Scientist: How does a small helical binder grip a surface where exposed hydrophobic side chains sit among serines and charged groups? That is the problem on the lactose-specific phosphotransferase enzyme IIA component from Bacillales.

The target sequence is MDGIELASFEIISSVGAARSSIMEAMQFARQGQFKRAYEKIDEANAYLSDGHKKHVELIQKESSGDQITVTILFMHAEDQFMTTYSLRDVTYEMIAIWEELKSEERPRVK

The starting minibinder is QESSREEHKKAFQKLLKLFKKLVKEYKKLKKEGKSDEDLAKAAKKMIAKLRREKDKLISENSDNPYLAQELSEFADLMISYIEKNFLN

Here is the predicted structure of the unmutated complex.
């Protein structure tokens, strides 16, 4: 397994962990546990940051004159990386909207 | 919590560590000049080991279906890699 294949598996690992945390965040939000939901988004951000570092290392390798062989595995890592960033952003907005809607449902004290 | 983040990281790292070890062992056998039949047997044993670790991780994380799903897909990707690159 060459260095690009290894980096691809490492990126997929970090992104997979991030995607799990994002989905867990939505679960906590559906249960009204918004503090826990945002904590899970923070966890996802840390995992995405780890994946981003590995991705930047690959880009820097290409910029230094090294050729990067594009494989289906590498393309899979890129697809998962980009789609998970979008999932995180959308999920954050959905949690915020859900939190606002739940606060409007609170009974008024007379 | 911080422990939840470490738990996720540890689960993916266990699977990745096993996969890297198995690939290293396979490459050692190939460098030693093992027959195609022996290499195919080794690749099938690698897949069996990854399936057992997959099932173990899914069971250990049965209360977190999202993590279990991501770990399962990650293991299946490793298995597919072995099938494509180490089996005919």
């Amino acid at each position: 397994m060459d260095g690009i294949e290894l980096a691809s598996f490492e990126i997929i690992s970090s992104v997979g962990a991030a995607r799990s945390s994002i989905m867990e965040a939505m679960q906590f939000a559906r249960q009204g546990q918004f503090k826990r939901a945002y904590e899970k988004i923070d966890e996802a951000n840390a995992y995405l940051s780890d994946g981003h570092k590995k991705h930047v290392e690959l880009i820097q390798k290409e910029s230094s004159g090294d050729q990067i062989t594009v494989t289906i595995l590498f393309m899979h890592a890129e697809d998962q990386f980009m789609t998970t960033y979008s999932l995180r952003d959308v999920t954050y907005e959905m949690i915020a909207i859900w939190e606002e809607l739940k606060s409007e449902e609170r009974p008024r004290v007379k | 919590q911080e422990s939840s983040r470490e738990e996720h990281k540890k689960a993916f790292q266990k699977l990745l560590k096993l996969f890297k070890k198995l690939v290293k062992e396979y490459k050692k056998l190939k460098k030693e000049g093992k027959s195609d039949e022996d290499l195919a047997k080794a690749a099938k044993k690698m897949i069996a080991k990854l399936r057992r670790e997959k099932d173990k991780l899914i069971s250990e994380n049965s209360d977190n279906p999202y993590l279990a799903q991501e770990l399962s897909e990650f293991a299946d990707l490793m298995i597919s890699y072995i099938e494509k690159n180490f089996l005919n």

Colleague: It has to cover the greasy patches without stranding polar groups. Every structure and binding effect here is computed, and however reasonable, none is measured.

Scientist: Take His8Leu/Glu70Val. The binder's His8 hydrogen-bonds to target Glu24 and lies against Tyr47. Its Glu70 touches target Gly16 and Ser20 and forms a salt bridge with Arg19.

Colleague: The candidate underperforms badly in silico, with no reliable pose. Neither replacement can make those polar bonds, though either loss might be responsible.

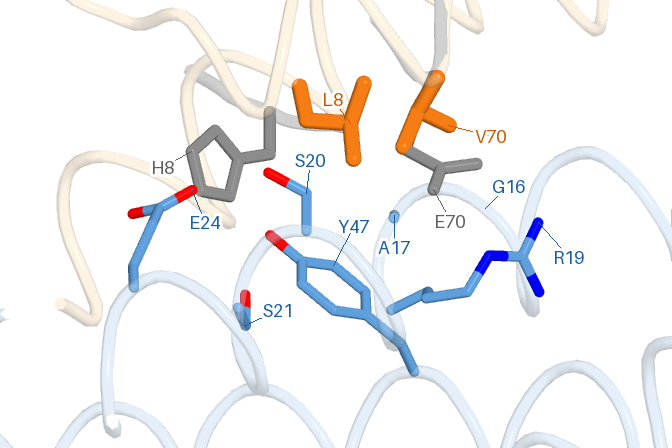
His8Leu/Glu70Val laid onto the earlier pose near target Arg19, Glu24 and Tyr47, with old side chains gray, new ones orange and target residues blue. Each close-up shows one of several predicted models, with close polar atoms joined by dashes; the text counts only contacts that most of the models share.

Scientist: And Gln1Asn/Phe74Ile? Gln1 grazes target Glu39 and Glu43, while Phe74 covers target Phe9, Ile12 and Ser13.

Colleague: Predicted affinity is lower. Asn1 makes no lasting contact, and Ile74 keeps Ile12 and Ser13 but misses Phe9, probably for lack of the ring's reach.

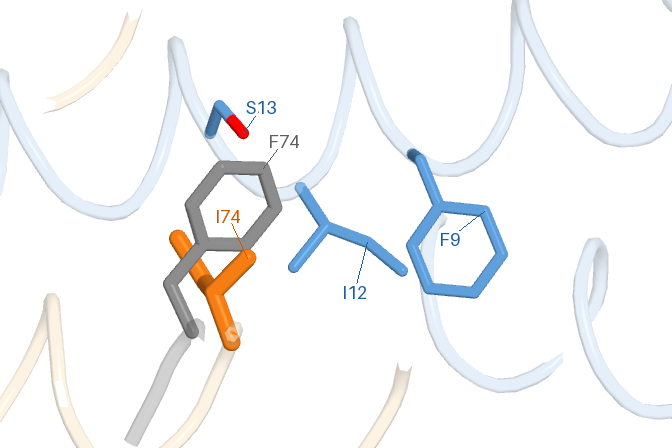
Phe74Ile beside target Phe9, Ile12 and Ser13.

Scientist: What about Phe12Asn alone? Phe12 rests on target Ser13, Gly16 and Ala17.

Colleague: It is predicted to impair binding. Asn12 hydrogen-bonds to the Ser13 backbone but leaves Gly16 and Ala17. Such small residues expose a flat stretch of helix, where nonpolar cover seems worth more than that bond.

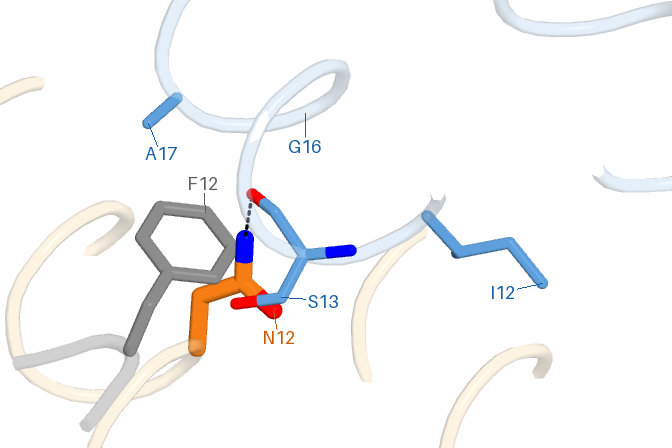
Phe12Asn beside target Ser13, Gly16 and Ala17.

Scientist: Arg5Gln/Glu70Asp shortens the Arg19 partner and changes the binder's loop residue Arg5, which touches target Glu43, Ala46 and Tyr47, with a backbone hydrogen bond to the last.

Colleague: This underperforms in silico. Gln5 bonds to target Lys40 instead, and Asp70 keeps the salt bridge but loses Gly16 and Ser20. Charge alone may not suffice at 70, although the loop's changed contacts could also be to blame.

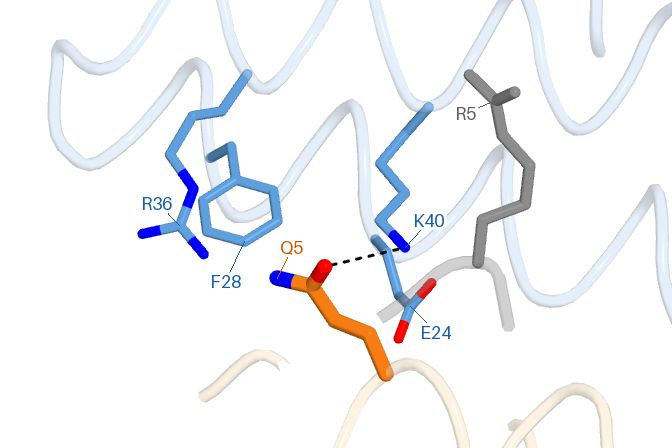
Arg5Gln near target Arg36 and Lys40, with the old binder laid onto the new pose.

Scientist: How does Lys30Glu/Tyr66Phe fare? Lys30 has no stable target contact, and Tyr66 sits against target Met23 and Glu24.

Colleague: Predicted affinity is higher, so this becomes the parent sequence. Glu30 stays clear of the target, while Phe66 adds Ser20 and Gln27 to the ring's contacts. Dropping the hydroxyl may let it settle more snugly, but the two edits aren't separated.

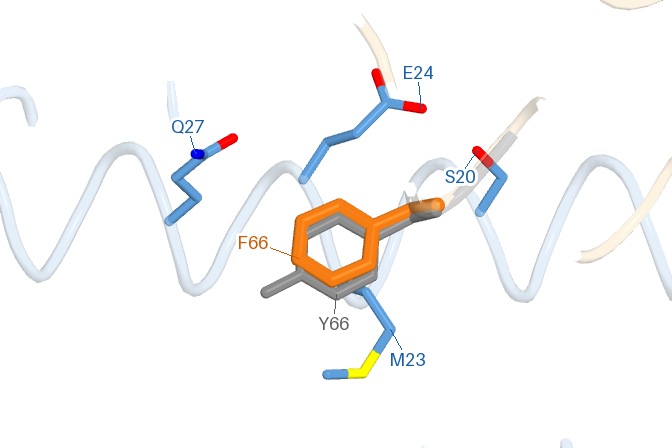
Tyr66Phe beside target Ser20, Met23, Glu24 and Gln27.

Scientist: Then Gln1Thr/Phe66Ile, changing that ring and a terminal residue with no regular partner?

Colleague: It is predicted to impair binding severely. Thr1 finds no partner either, Ile66 only brushes target Met23, and the binder's Leu67 loses its backbone bond to target Ser20. A branched chain probably cannot replace the broad aromatic face.

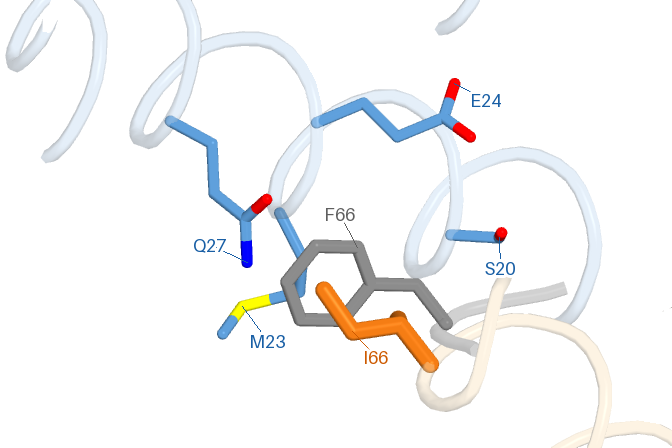
Phe66Ile beside target Ser20, Met23, Glu24 and Gln27.

Scientist: Consider His8Tyr/Lys27Met. His8 meets target Glu24 and Tyr47, and Lys27 just reaches target Met1.

Colleague: Predicted affinity is much lower. Yet Tyr8 retains both partners and adds target Ser20 and Ser21, while Met27 settles against Met1. The contacts don't explain this result.

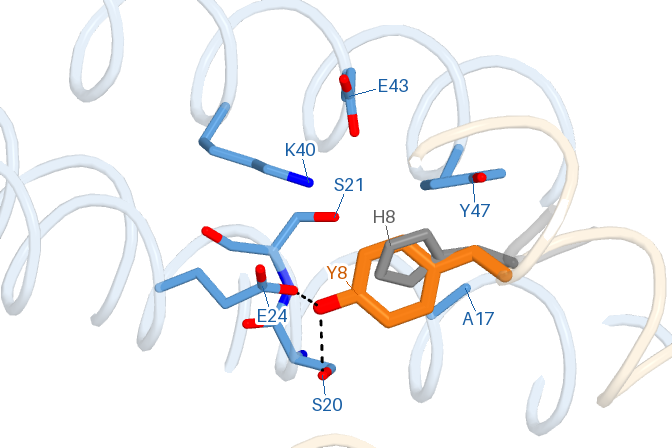
His8Tyr beside target Ser20, Ser21, Glu24 and Tyr47.

Scientist: What of Leu67Gln/Glu70Asp? Leu67 touches target Ser20 and bonds to it through the backbone, and Glu70 pairs with target Arg19.

Colleague: It underperforms heavily in silico. The pose moves, Gln67 hardly meets Ser20, and Asp70 keeps only the salt bridge. The binder's Lys9 also ends up near the like-charged target Lys40. Thinner packing around Ser20 may let the binder slip.

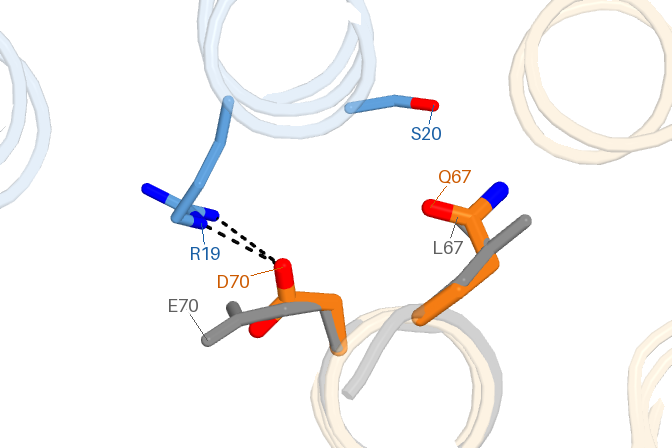
Leu67Gln/Glu70Asp beside target Arg19 and Ser20, with the old binder laid onto the new pose.

Scientist: And Phe12Trp/Asn64Phe? Phe12 covers the target's flat stretch around Gly16, and Asn64 hydrogen-bonds to target Glu24.

Colleague: The pair is predicted to impair binding. Trp12 keeps that cover and gains hydrogen bonds, including one to target Ser20, but Phe64 abandons Glu24 and merely skims target Gln27. The binder shifts, and its Arg5 leaves target Tyr47. Either the added bulk or the lost Glu24 bond could be the cause.

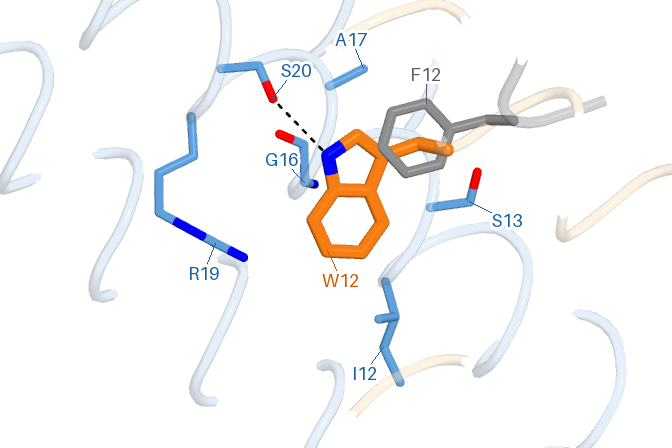
Phe12Trp beside target Ser13, Gly16, Ala17 and Ser20.

Scientist: Take Arg5Lys/His8Asn. Arg5 contacts target Ala46 and Tyr47, while His8 spans target Glu24 and Tyr47.

Colleague: This outperforms in silico and becomes the parent sequence. Lys5 keeps the backbone bond to Tyr47 and touches target Glu43. Asn8 preserves histidine's partners, adding target Ala17 and a hydrogen bond to Ser21, and the binder's Lys9 gains a salt bridge with target Asp50. A compact amide plausibly suits this polar spot, though neither edit is isolated.

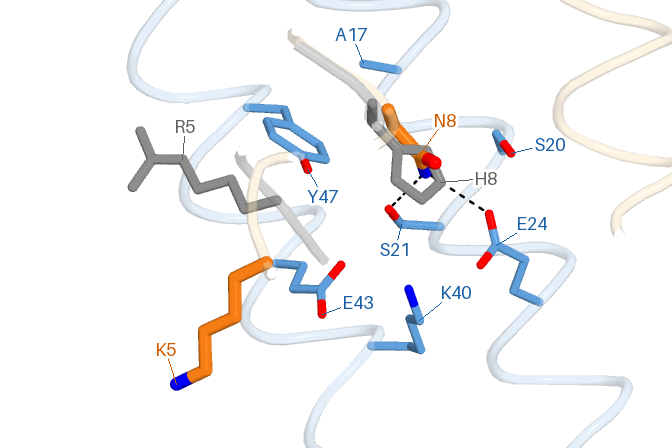
Arg5Lys/His8Asn beside target Ser21, Glu24, Glu43 and Tyr47.

Scientist: What about Gln1Met/Leu77Tyr? Gln1 now touches target Phe28, and Leu77 nestles among target Phe9, Ile12, Leu73 and His76.

Colleague: Predicted affinity is lower. Met1 on the binder only grazes target Arg36. Tyr77 loses Phe9 and Ile12, and the binder's Phe74 also loses Phe9, suggesting that the phenol fits this hydrophobic patch poorly.

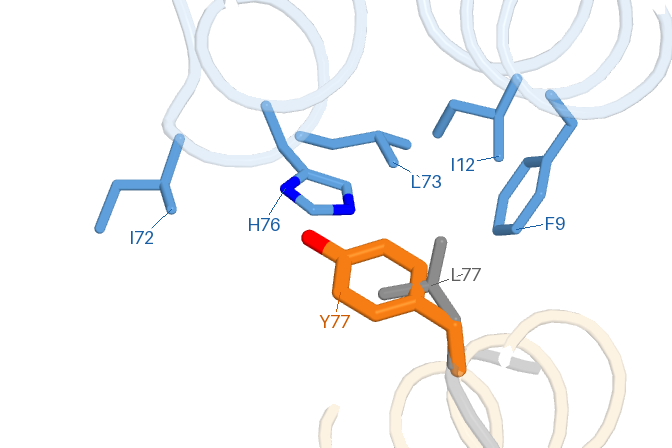
Leu77Tyr beside target Phe9, Ile12, Leu73 and His76.

Scientist: And Asn8Pro/Tyr81Phe? Asn8 hydrogen-bonds to target Ser21 and Glu24, while Tyr81 bonds to target Glu5 and leans on Phe9.

Colleague: Predicted affinity is far lower. Both replacements still pack, Phe81 even reaching target Leu73, but all those hydrogen bonds vanish. That probably matters, and proline may also disturb the binder's first helix.

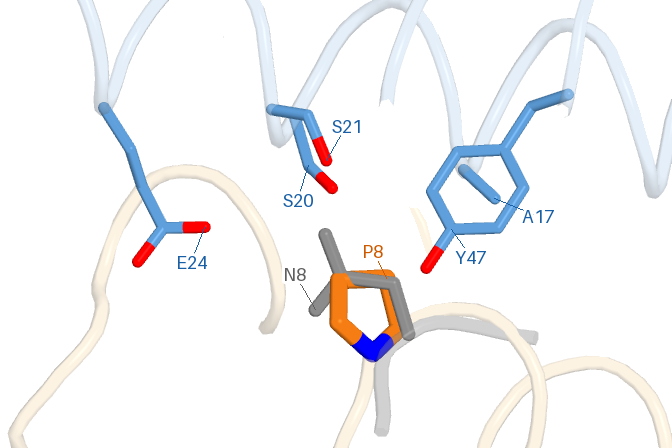
Asn8Pro beside target Ala17, Ser21, Glu24 and Tyr47.

Scientist: How about Lys5Arg/Phe66Ile? Lys5 meets target Glu43 and Tyr47, and Phe66 lies on target Met23, Glu24 and Gln27.

Colleague: It underperforms in silico. Arg5 scarcely touches Glu43 and lacks the Tyr47 bond. Ile66 contacts target Ser20 and Met23 but misses Glu24 and Gln27, again suggesting that the ring matters.

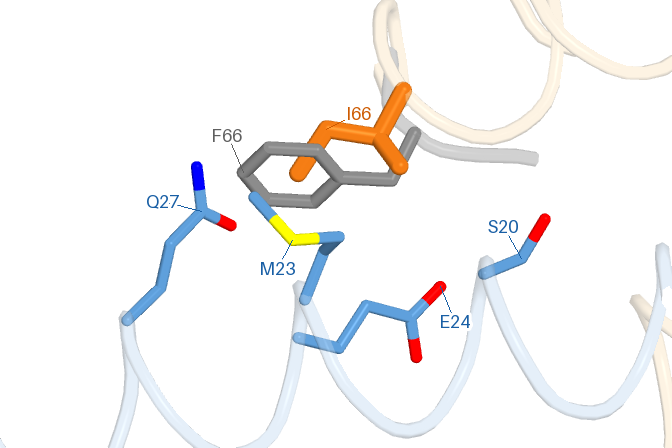
Phe66Ile beside target Ser20, Met23, Glu24 and Gln27.

Scientist: Phe12Met by itself replaces the ring over target Ser13, Gly16 and Ala17. What happens?

Colleague: It is predicted to improve binding, and the parent sequence takes it up. Met12 covers the same residues, and the binder's Asn8 gains a bond to target Ser20, although some packing elsewhere is lost. A flexible nonpolar chain may follow this shallow surface better than a rigid ring while supplying the cover asparagine lacks.

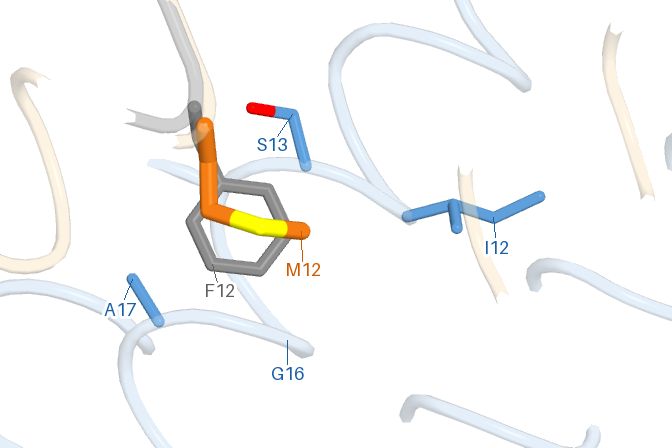
Phe12Met beside target Ser13, Gly16 and Ala17.

Scientist: And Glu2Lys/Leu67Phe? Glu2 has no consistent target contact, and Leu67 makes its backbone bond to target Ser20.

Colleague: The candidate underperforms by a wide margin in silico. Lys2 stays free. Phe67 keeps the bond and packs against target Ala17 and Ser20, but the binder's Asn8 loses Ala17 and its bonds to Ser20 and Ser21. The ring may be crowding it out.

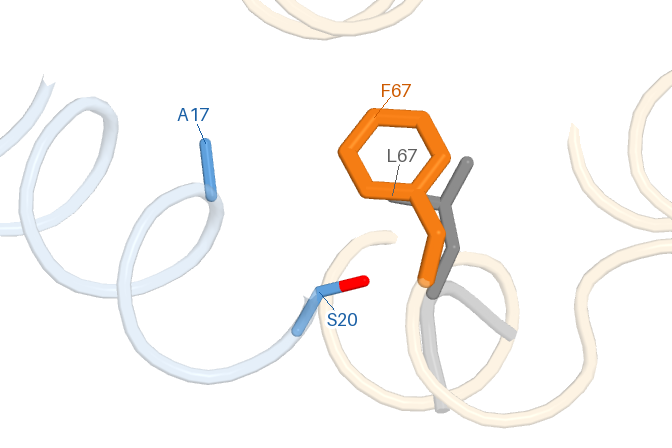
Leu67Phe beside target Ala17 and Ser20.

Scientist: What does Glu6His/Gln13Asp do? Glu6 lightly touches target Tyr47, as Gln13 does target Ser13.

Colleague: Predicted affinity is essentially unchanged, so the parent sequence stays. His6 remains peripheral, and Asp13 hydrogen-bonds to Ser13. A bond at the rim may gain little over bonding to water.

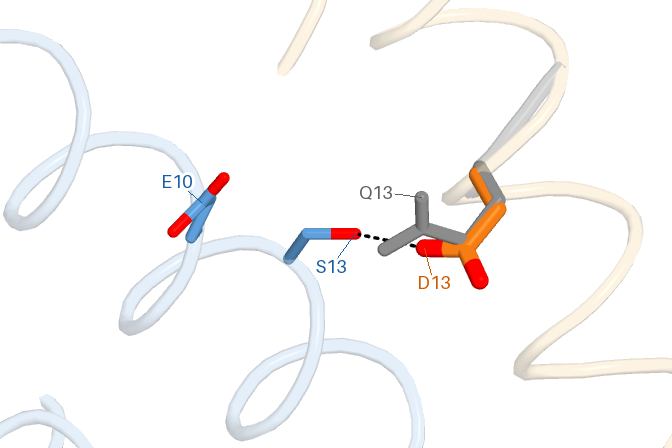
Gln13Asp beside target Glu10 and Ser13.

Scientist: And Glu2Leu/Phe66Leu? Glu2 is unengaged, while Phe66 spans target Ser20, Met23, Glu24 and Gln27.

Colleague: This is predicted to impair binding. Leu2 finds no steady partner, Leu66 keeps only Met23 and Glu24, and the binder's Asn64 lets go of Glu24. Like isoleucine, leucine seems to cover too little here.

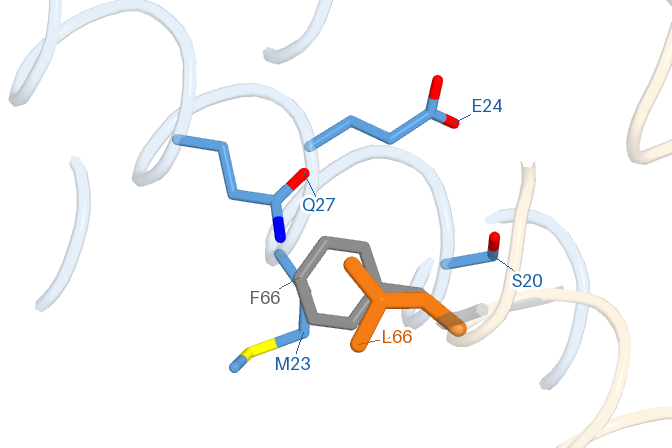
Phe66Leu beside target Ser20, Met23, Glu24 and Gln27.

Scientist: Which design comes out best overall?

Colleague: The one carrying Arg5Lys/His8Asn/Phe12Met/Lys30Glu/Tyr66Phe. Its predicted affinity is far higher than the starting design's, and its interface is modelled with confidence.

Its sequence is QESSKEENKKAMQKLLKLFKKLVKEYKKLEKEGKSDEDLAKAAKKMIAKLRREKDKLISENSDNPFLAQELSEFADLMISYIEKNFLN

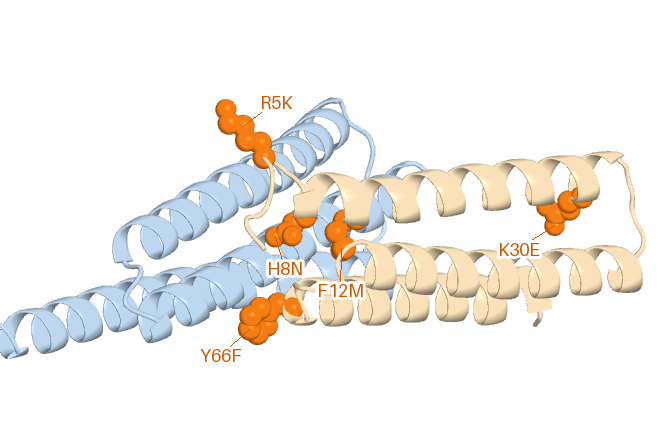
The final complex, with the target pale blue, the binder pale orange and side chains that differ from the start as orange spheres.

Scientist: So what does this target want from a binder?

Colleague: The predictions favor fitted hydrophobic cover around a polar center. The binder's Phe74, Leu77 and Tyr81 enclose target Phe9, with Tyr81 also bonding to target Glu5. Flexible, nonpolar Met12 covers target Gly16 and Ala17, and aromatic Phe66 lies over target Met23. Small, polar Asn8 bonds to target Ser20, Ser21 and Glu24, with the binder's Asn64 also holding Glu24. Glu70 supplies both length and charge at target Arg19, and Lys9 pairs with target Asp50.

They disfavor a small polar residue at binder position 12, aliphatic replacements at 66 or 74, tyrosine at 77, glutamine or a ring in place of Leu67, and shortening Glu70 or replacing Asn8 with something bulky or nonpolar. Most of this is inferred from paired edits, and only position 12 is changed alone.